The starting design is a 69-residue minibinder of three helices, modelled against an RNA polymerase sigma-70 factor from Porphyromonadaceae. The structures and binding effects described here, however plausible, are computed predictions rather than measurements.

Target sequence: MYSSVYKINIEDKAVFKSLFNDFFVTLCLFAERYVEEPEMAADIVQESFVKLWQNRKNFNYLHQVKSFLYVSVRNLALNEIKHKRVEEAYRDWAGEGFRLWGEEVIEEESYRLLMQAIQKLPAQCRRVIMLAMEGKANKEIAEELGVSDGTVHSLKKTAYRRLREDLKHYFYLFILLMHSVQ

Starting binder sequence: SRRRRERMVLNLVKSMVDQYQDDVDDDEDGDDGEEKRRKLREMERALRFHERNGVSAIALAFAVLAILA

Modelled complex:
């Protein structure tokens, strides 16, 4: 688990190998939702890492590397589906299949990042946010915490500013999630 | 459950928008006021897009955070 911003030097071979070991299985599971064959999924993931290495100078942050890998794996896997059974695969893809196969992994990572950022908030900010997520209005939150309505308003302002700053480098995840809708 | 998680994240999004709306209502003029009203319109547009197209609540949350950045 890392801070909200994590710099990474993937030109360093040891760092690159660590990245491979950390994400290989997760990416293979992601690819298997498209191609079904474990060996094909591994080939796709390996090719994606080769592409990452070839472009290694373009990356400074872990979230950029993650985005590149997921997009590359997805694109290569989709090309494999095209070459095998386009008509049958397209019908499954156009329905619920696409959302089920790739989007859930990205949603889980996005949710994990949001929860992680909430956990890093100062204690009163975190308590206010958790109550807001339960659907409670400011007055209900103020009563439960024994503070004024103005204090709840101020704590929310602080909390949302911190969430924005902690998550700003992960906004690309919204783009990936939106791709399945449009 | 996935449905409960979806509701919790959507509640957070609505709370962020409500908080920002309060800031806009308190700001009566200036260039900051126009920028805040623009961001509010963008967030309201994203909420309507979610309602019409079924975008996940987590995607909406990151969109709202990006607008506020």

The binder lies against the target mainly through helices 1 and 3. On helix 1, R5 forms a salt bridge with target E108, L12 sits against target L114, M133 and Y160, and S15 and Q19 hydrogen-bond to the region around target H153, K156 and Y160. Helix 3 sets I58 beside target Y111 and L114, while F62, L65 and A66 cover a largely hydrophobic patch that includes target L167, Y170, F171 and F174. Each trial is compared with the parent, the best design up to that point.

## Trial 1: R3A and Q19N

With R3A and Q19N, predicted affinity is higher, and this design becomes the parent. Position 3 has no steady target contact before or after. N19, a methylene shorter than glutamine, keeps the hydrogen bonds to target H153 and adds packing against K156, while binder D23 gains a hydrogen bond to H153 and a salt bridge with K157. The shorter amide may let this stretch of helix 1 settle closer, although a contribution from R3A cannot be excluded.

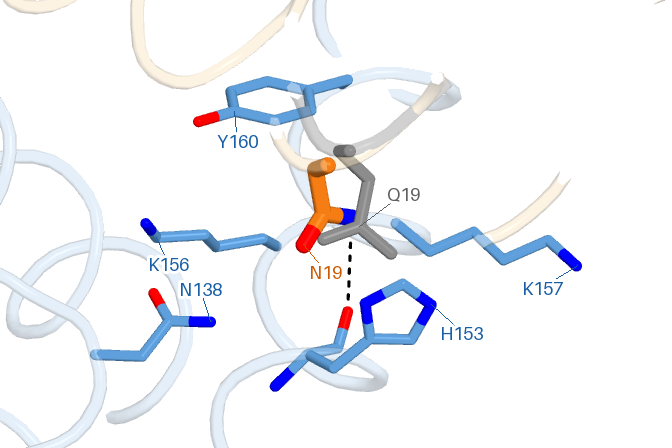
Q19N beside target H153, K156, K157 and Y160, with the old side chain gray, the new one orange and target residues blue. In every panel, a dashed line is a polar contact in that particular model; a bond that most other predictions lack is treated as absent in the text.

## Trial 2: F62A and L65F

Replacing both residues on helix 3, F62A and L65F, leaves predicted affinity about the same, so the parent stays. A62 gives up the ring's contacts with target S110, L167, Y170 and F171 and touches only F174. F65 reaches target L114, L163 and L167 while keeping R164. The new ring plausibly makes up for the one removed.

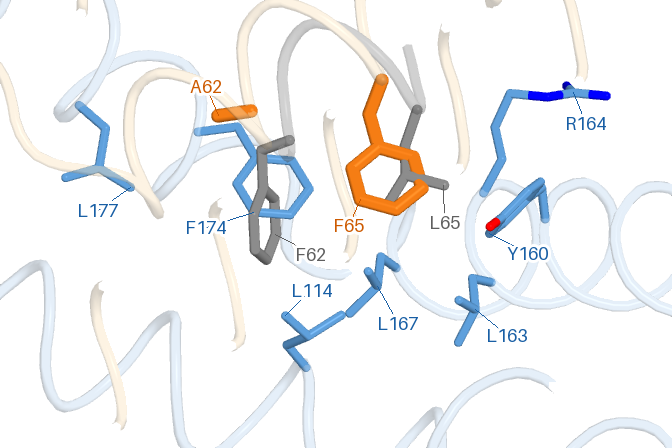
F62A and L65F with target L114, L163, R164, L167 and F174.

## Trial 3: S15R and S56R

S15R with S56R makes a poorer predicted binder, and neither is kept. The small S15 hydrogen-bonds to target K156 and Y160, whereas arginine reaches toward A132 and A137 and bonds to the backbone of G135 and K136. In the binder's loop, R56 forms salt bridges with target E103 and E107, but binder I58 loses touch with E107. The new charge pairs apparently do not repay what is disturbed.

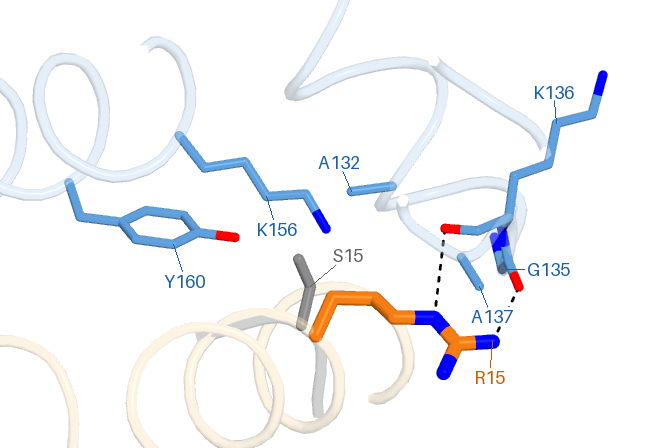
S15R among target A132, G135, K136, A137, K156 and Y160.

## Trial 4: R5L, A63M and A66L

After R5L, A63M and A66L, predicted affinity is essentially unchanged, and the parent stands. L5 still rests on target Y111 but cannot form the salt bridge with E108. M63 and L66 meet the same target rings as the alanines did, F174 and F171 respectively, so their added bulk finds no new partners.

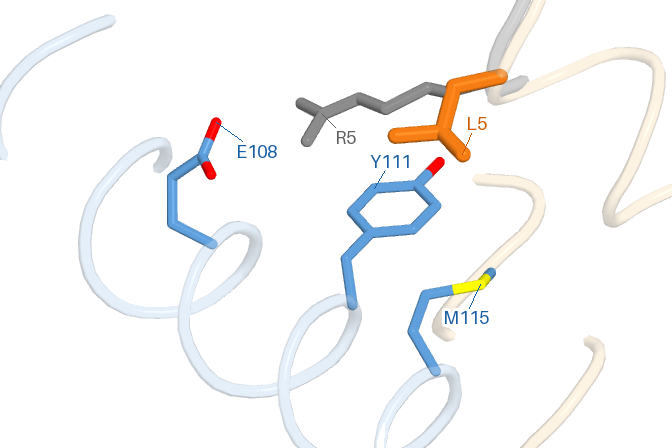
R5L near target E108, Y111 and M115.

## Trial 5: R2A and F49M

The design carrying R2A and F49M is about as good a predicted binder as the parent, which is retained. A2 loses the salt bridge with target E107, and on helix 2, M49 takes over the phenylalanine's contact with target M178. Neither that charge pair nor an aromatic ring at 49 seems essential.

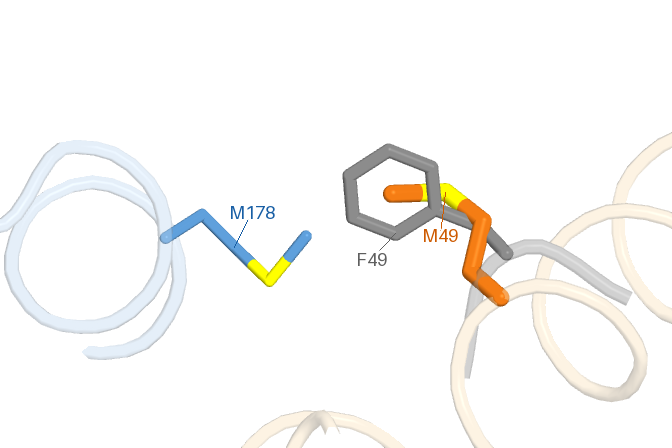
F49M next to target M178.

## Trial 6: S15V and F62W

Combining S15V and F62W gives far lower predicted affinity, and both are dropped. V15 touches target A132 and K156 but has no hydroxyl to bond with K156 and Y160, and binder N19 also loses its bond to the H153 backbone. W62 keeps the phenylalanine's partners and adds target L113 and F174. The lost hydrogen bonds are a likely cause, consistent with trial 3, though the larger ring could also be crowding its site.

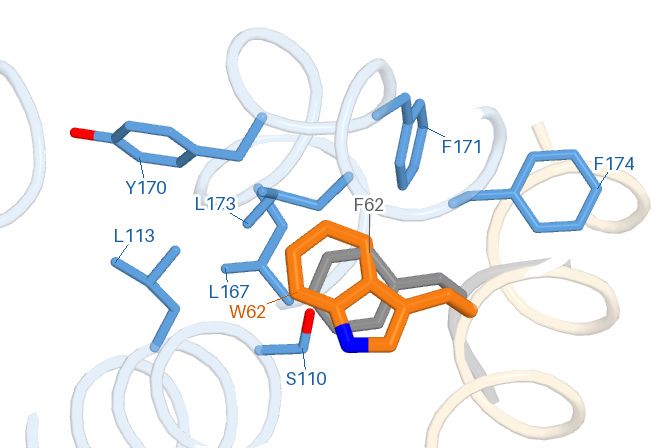
F62W with target S110, L113, L167, Y170, F171 and F174.

## Trial 7: N11S and L12F

N11S and L12F together make no real difference to predicted affinity, and the parent is unchanged. S11 loses the hydrogen bond to the backbone of target M133 and the contact with G135. F12 keeps the leucine's hydrophobic neighbours and extends to target Y160 and L163. The pocket appears to have room for a ring, whose extra packing may offset the loss at 11.

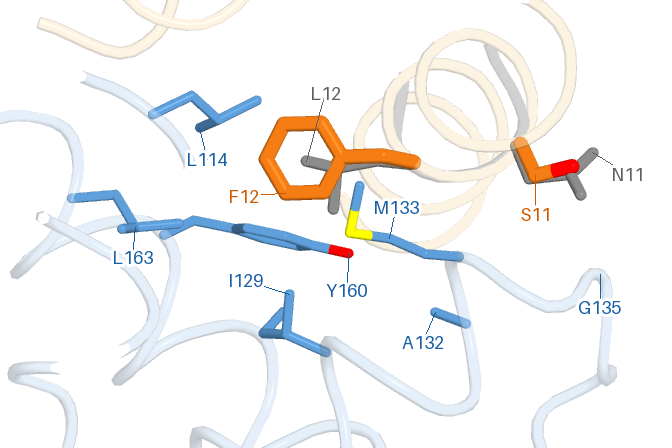
N11S and L12F with target L114, I129, M133, G135, Y160 and L163.

## Trial 8: V55A and A66M

For V55A with A66M, predicted affinity stays level, so neither is adopted. Shortening the loop residue removes its contact with target V181 and leaves it only grazing M178, while binder F49 picks up V181. M66 lies against target F171 as alanine did, again suggesting little use for a larger side chain there.

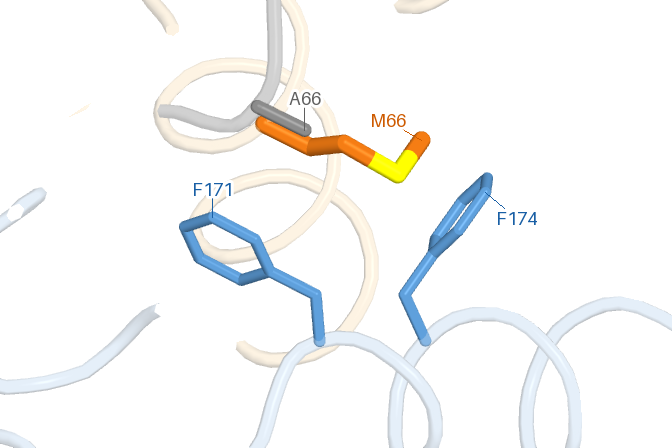
A66M beside target F171 and F174.

## Trial 9: M8L and L68R

M8L and L68R yield a comparable predicted binder, and the parent remains. Leucine serves as methionine did against target M133. Near the binder's C-terminus, R68 leans on target Y160, which L68 only brushed, but it finds no charge partner. Binder N19 meanwhile loses its packing against target H153 and K156.

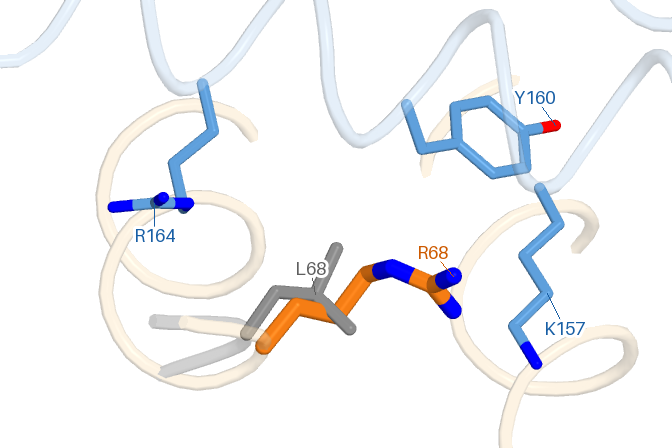
L68R near target K157, Y160 and R164.

## Trial 10: R5V and I58N

With R5V and I58N, predicted affinity is lower, and the pair is discarded. V5 keeps target Y111 and loses the E108 salt bridge, much as L5 did without an overall penalty in trial 4. That points tentatively to N58, which hydrogen-bonds to target E107 and S110 but no longer reaches L114. Binder F62 and L65 also lose target F171, so a polar residue here may unsettle the hydrophobic face of helix 3.

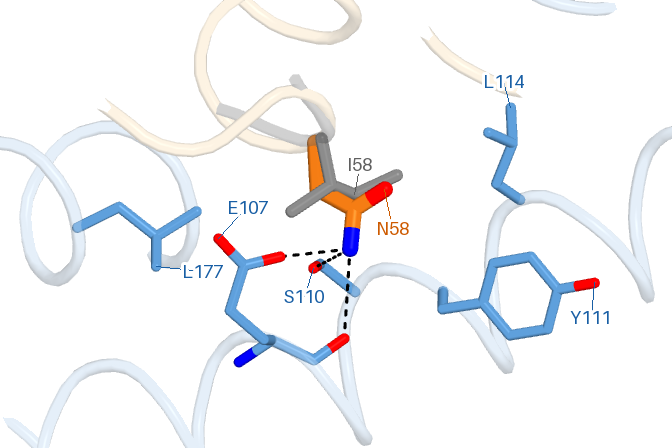
I58N with target E107, S110, Y111 and L114.

## Trial 11: N19W and S56Y

Introducing N19W and S56Y leaves predicted affinity much where it was, and the parent is kept. W19 still hydrogen-bonds to target H153 and adds packing against K157, though binder D23 loses its salt bridge to that lysine. Y56 trades the serine's hydrogen bond to target E107 for contacts with E103 and L177. Gains and losses seem to balance.

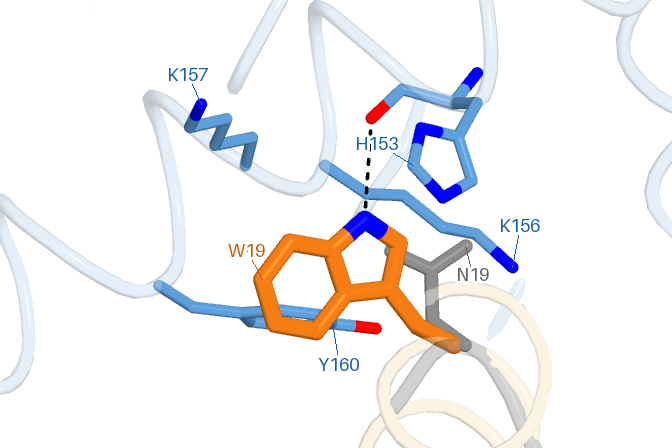
N19W with target H153, K156, K157 and Y160, the old binder laid onto the new pose.

## Trial 12: M16I and A69P

M16I with A69P produces a better predicted binder, which becomes the parent. I16 lies against target Y160 as methionine did, while the terminal P69 only skims target R161 and R164. Binder L68 gains contact with Y160, but L12 loses target I129 and N19 loses Y160. These contacts do not clearly explain the gain, though less flexible residues might cost less to hold in place.

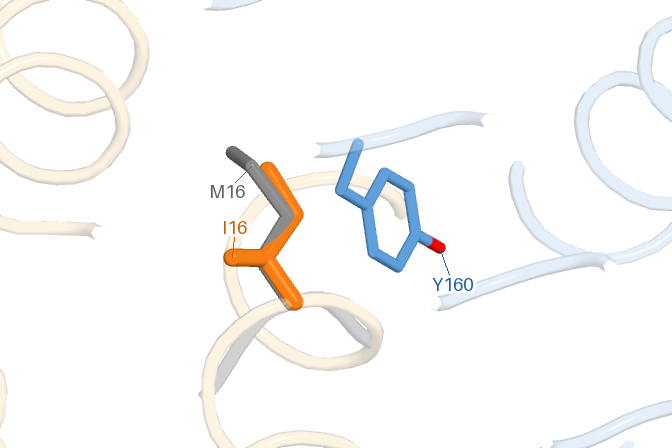
M16I against target Y160.

## Trial 13: M8L and A66S

On the new parent, M8L and A66S leave predicted affinity effectively the same and are not carried forward. L8 still meets target M133, and S66 still meets target F171. The serine hydroxyl appears tolerated, although it forms no hydrogen bond to the target.

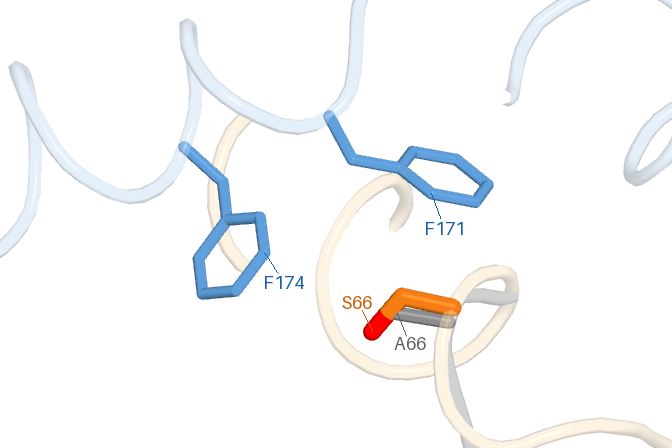
A66S near target F171 and F174.

## Trial 14: D26A, A63N and A66S

With D26A, A63N and A66S, predicted affinity is higher, and all three pass into the new parent. Position 26 has no steady target contact in either form, and N63 and S66 keep the alanines' contacts with target F174 and F171. The contacts therefore offer no clear explanation. Since A66S brought no gain in trial 13, D26A or A63N is the likelier source; alanine at 26 might stabilize helix 1.

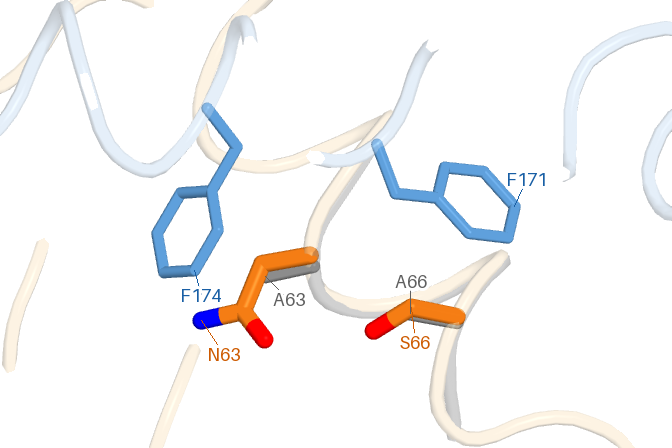
A63N and A66S beside target F171 and F174.

## Trial 15: L12F and I16L

L12F paired with I16L gives a similar predicted binder, so the parent holds. F12 adds target I118, I129 and L163 to the leucine's contacts, and L16 stays against target Y160. Binder L65 loses L163 as F12 gains it, suggesting that the ring partly takes over surface the binder already covered.

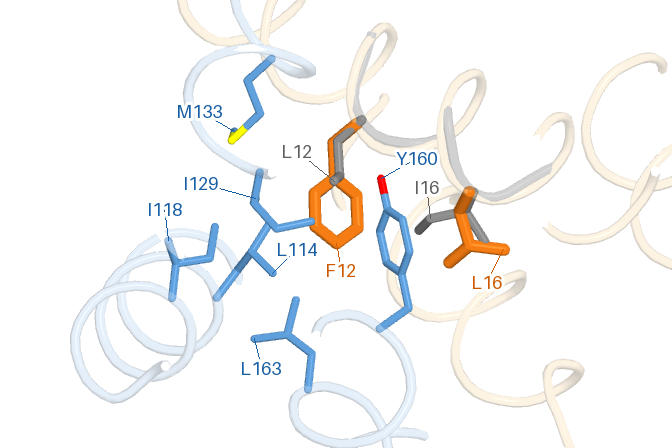
L12F and I16L with target L114, I118, I129, M133, Y160 and L163.

## Trial 16: N19L, E34R and N63S

The set N19L, E34R and N63S results in lower predicted affinity and is not kept. L19 touches more of the target, adding K157 and Y160, but the hydrogen bonds to H153 from both position 19 and binder D23 disappear. S63 scarcely reaches target F174, and position 34 on helix 2 makes no steady contact either way. Losing the H153 bonds is a plausible cause, since tryptophan kept them and was tolerated, but the other replacements may share in it.

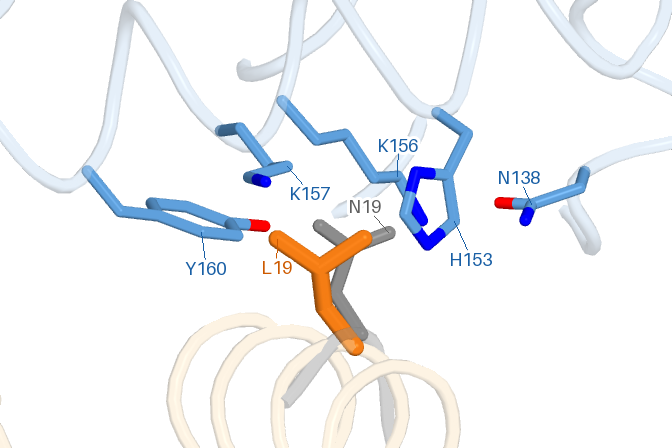
N19L among target H153, K156, K157 and Y160.

## Trial 17: L12F and L68R

With L12F and L68R, predicted affinity is about the same, and the parent stays. F12 gains target I129 and L163, while binder L65 again loses L163 and F62 loses target L167. R68 leaves target Y160 and R164 for a salt bridge with E36 and a hydrogen bond to the Y34 backbone. The contacts seem redistributed rather than improved.

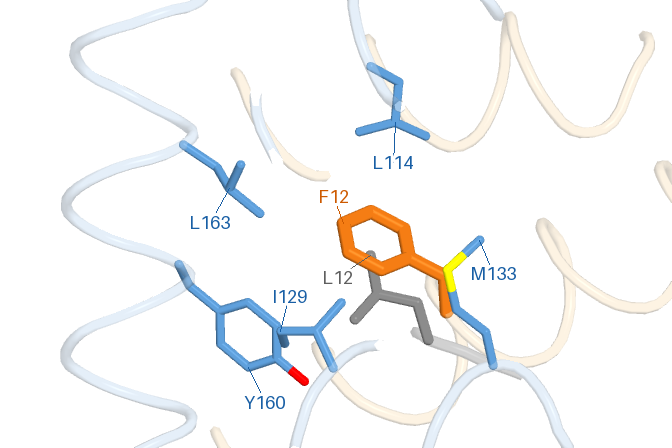
L12F with target L114, I129, M133, Y160 and L163.

## What the predictions favor

The best design is the one from trial 14, carrying R3A, M16I, Q19N, D26A, A63N, A66S and A69P. It is a far better predicted binder than the starting design, and its interface is modelled with confidence.

Final binder sequence: SRARRERMVLNLVKSIVDNYQDDVDADEDGDDGEEKRRKLREMERALRFHERNGVSAIALAFNVLSILP

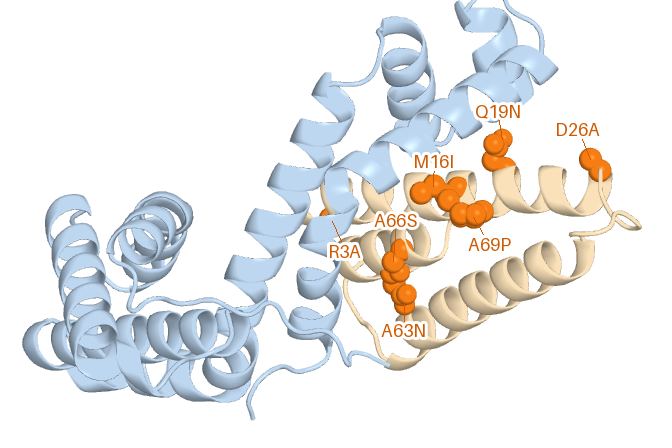
The final complex, with the target pale blue, the binder pale orange and side chains that differ from the start as orange spheres.

The predictions favor a hydrophobic core with a hydrogen-bonded edge. Binder position 12 suits leucine or phenylalanine against target L114 and M133, and position 16 an aliphatic residue against Y160. On helix 3, they favor a nonpolar I58 beside target Y111 and L114, and F62 with L65 over the patch around L167 and F171, although moving the ring to 65 is tolerated.

At the polar edge, they favor serine at binder position 15 for target K156 and Y160, a hydrogen-bonding side chain such as asparagine at 19 for H153, and D23 facing K157. The salt bridges from binder R2 and R5 appear less important, and position 66 accepts varied side chains.

The replacements to avoid, with the caveat that each was tried alongside others, are those that remove the hydroxyl at 15, break the bonds to target H153 or make position 58 polar. Extra bulk and new salt bridges bring no evident predicted gain on this surface.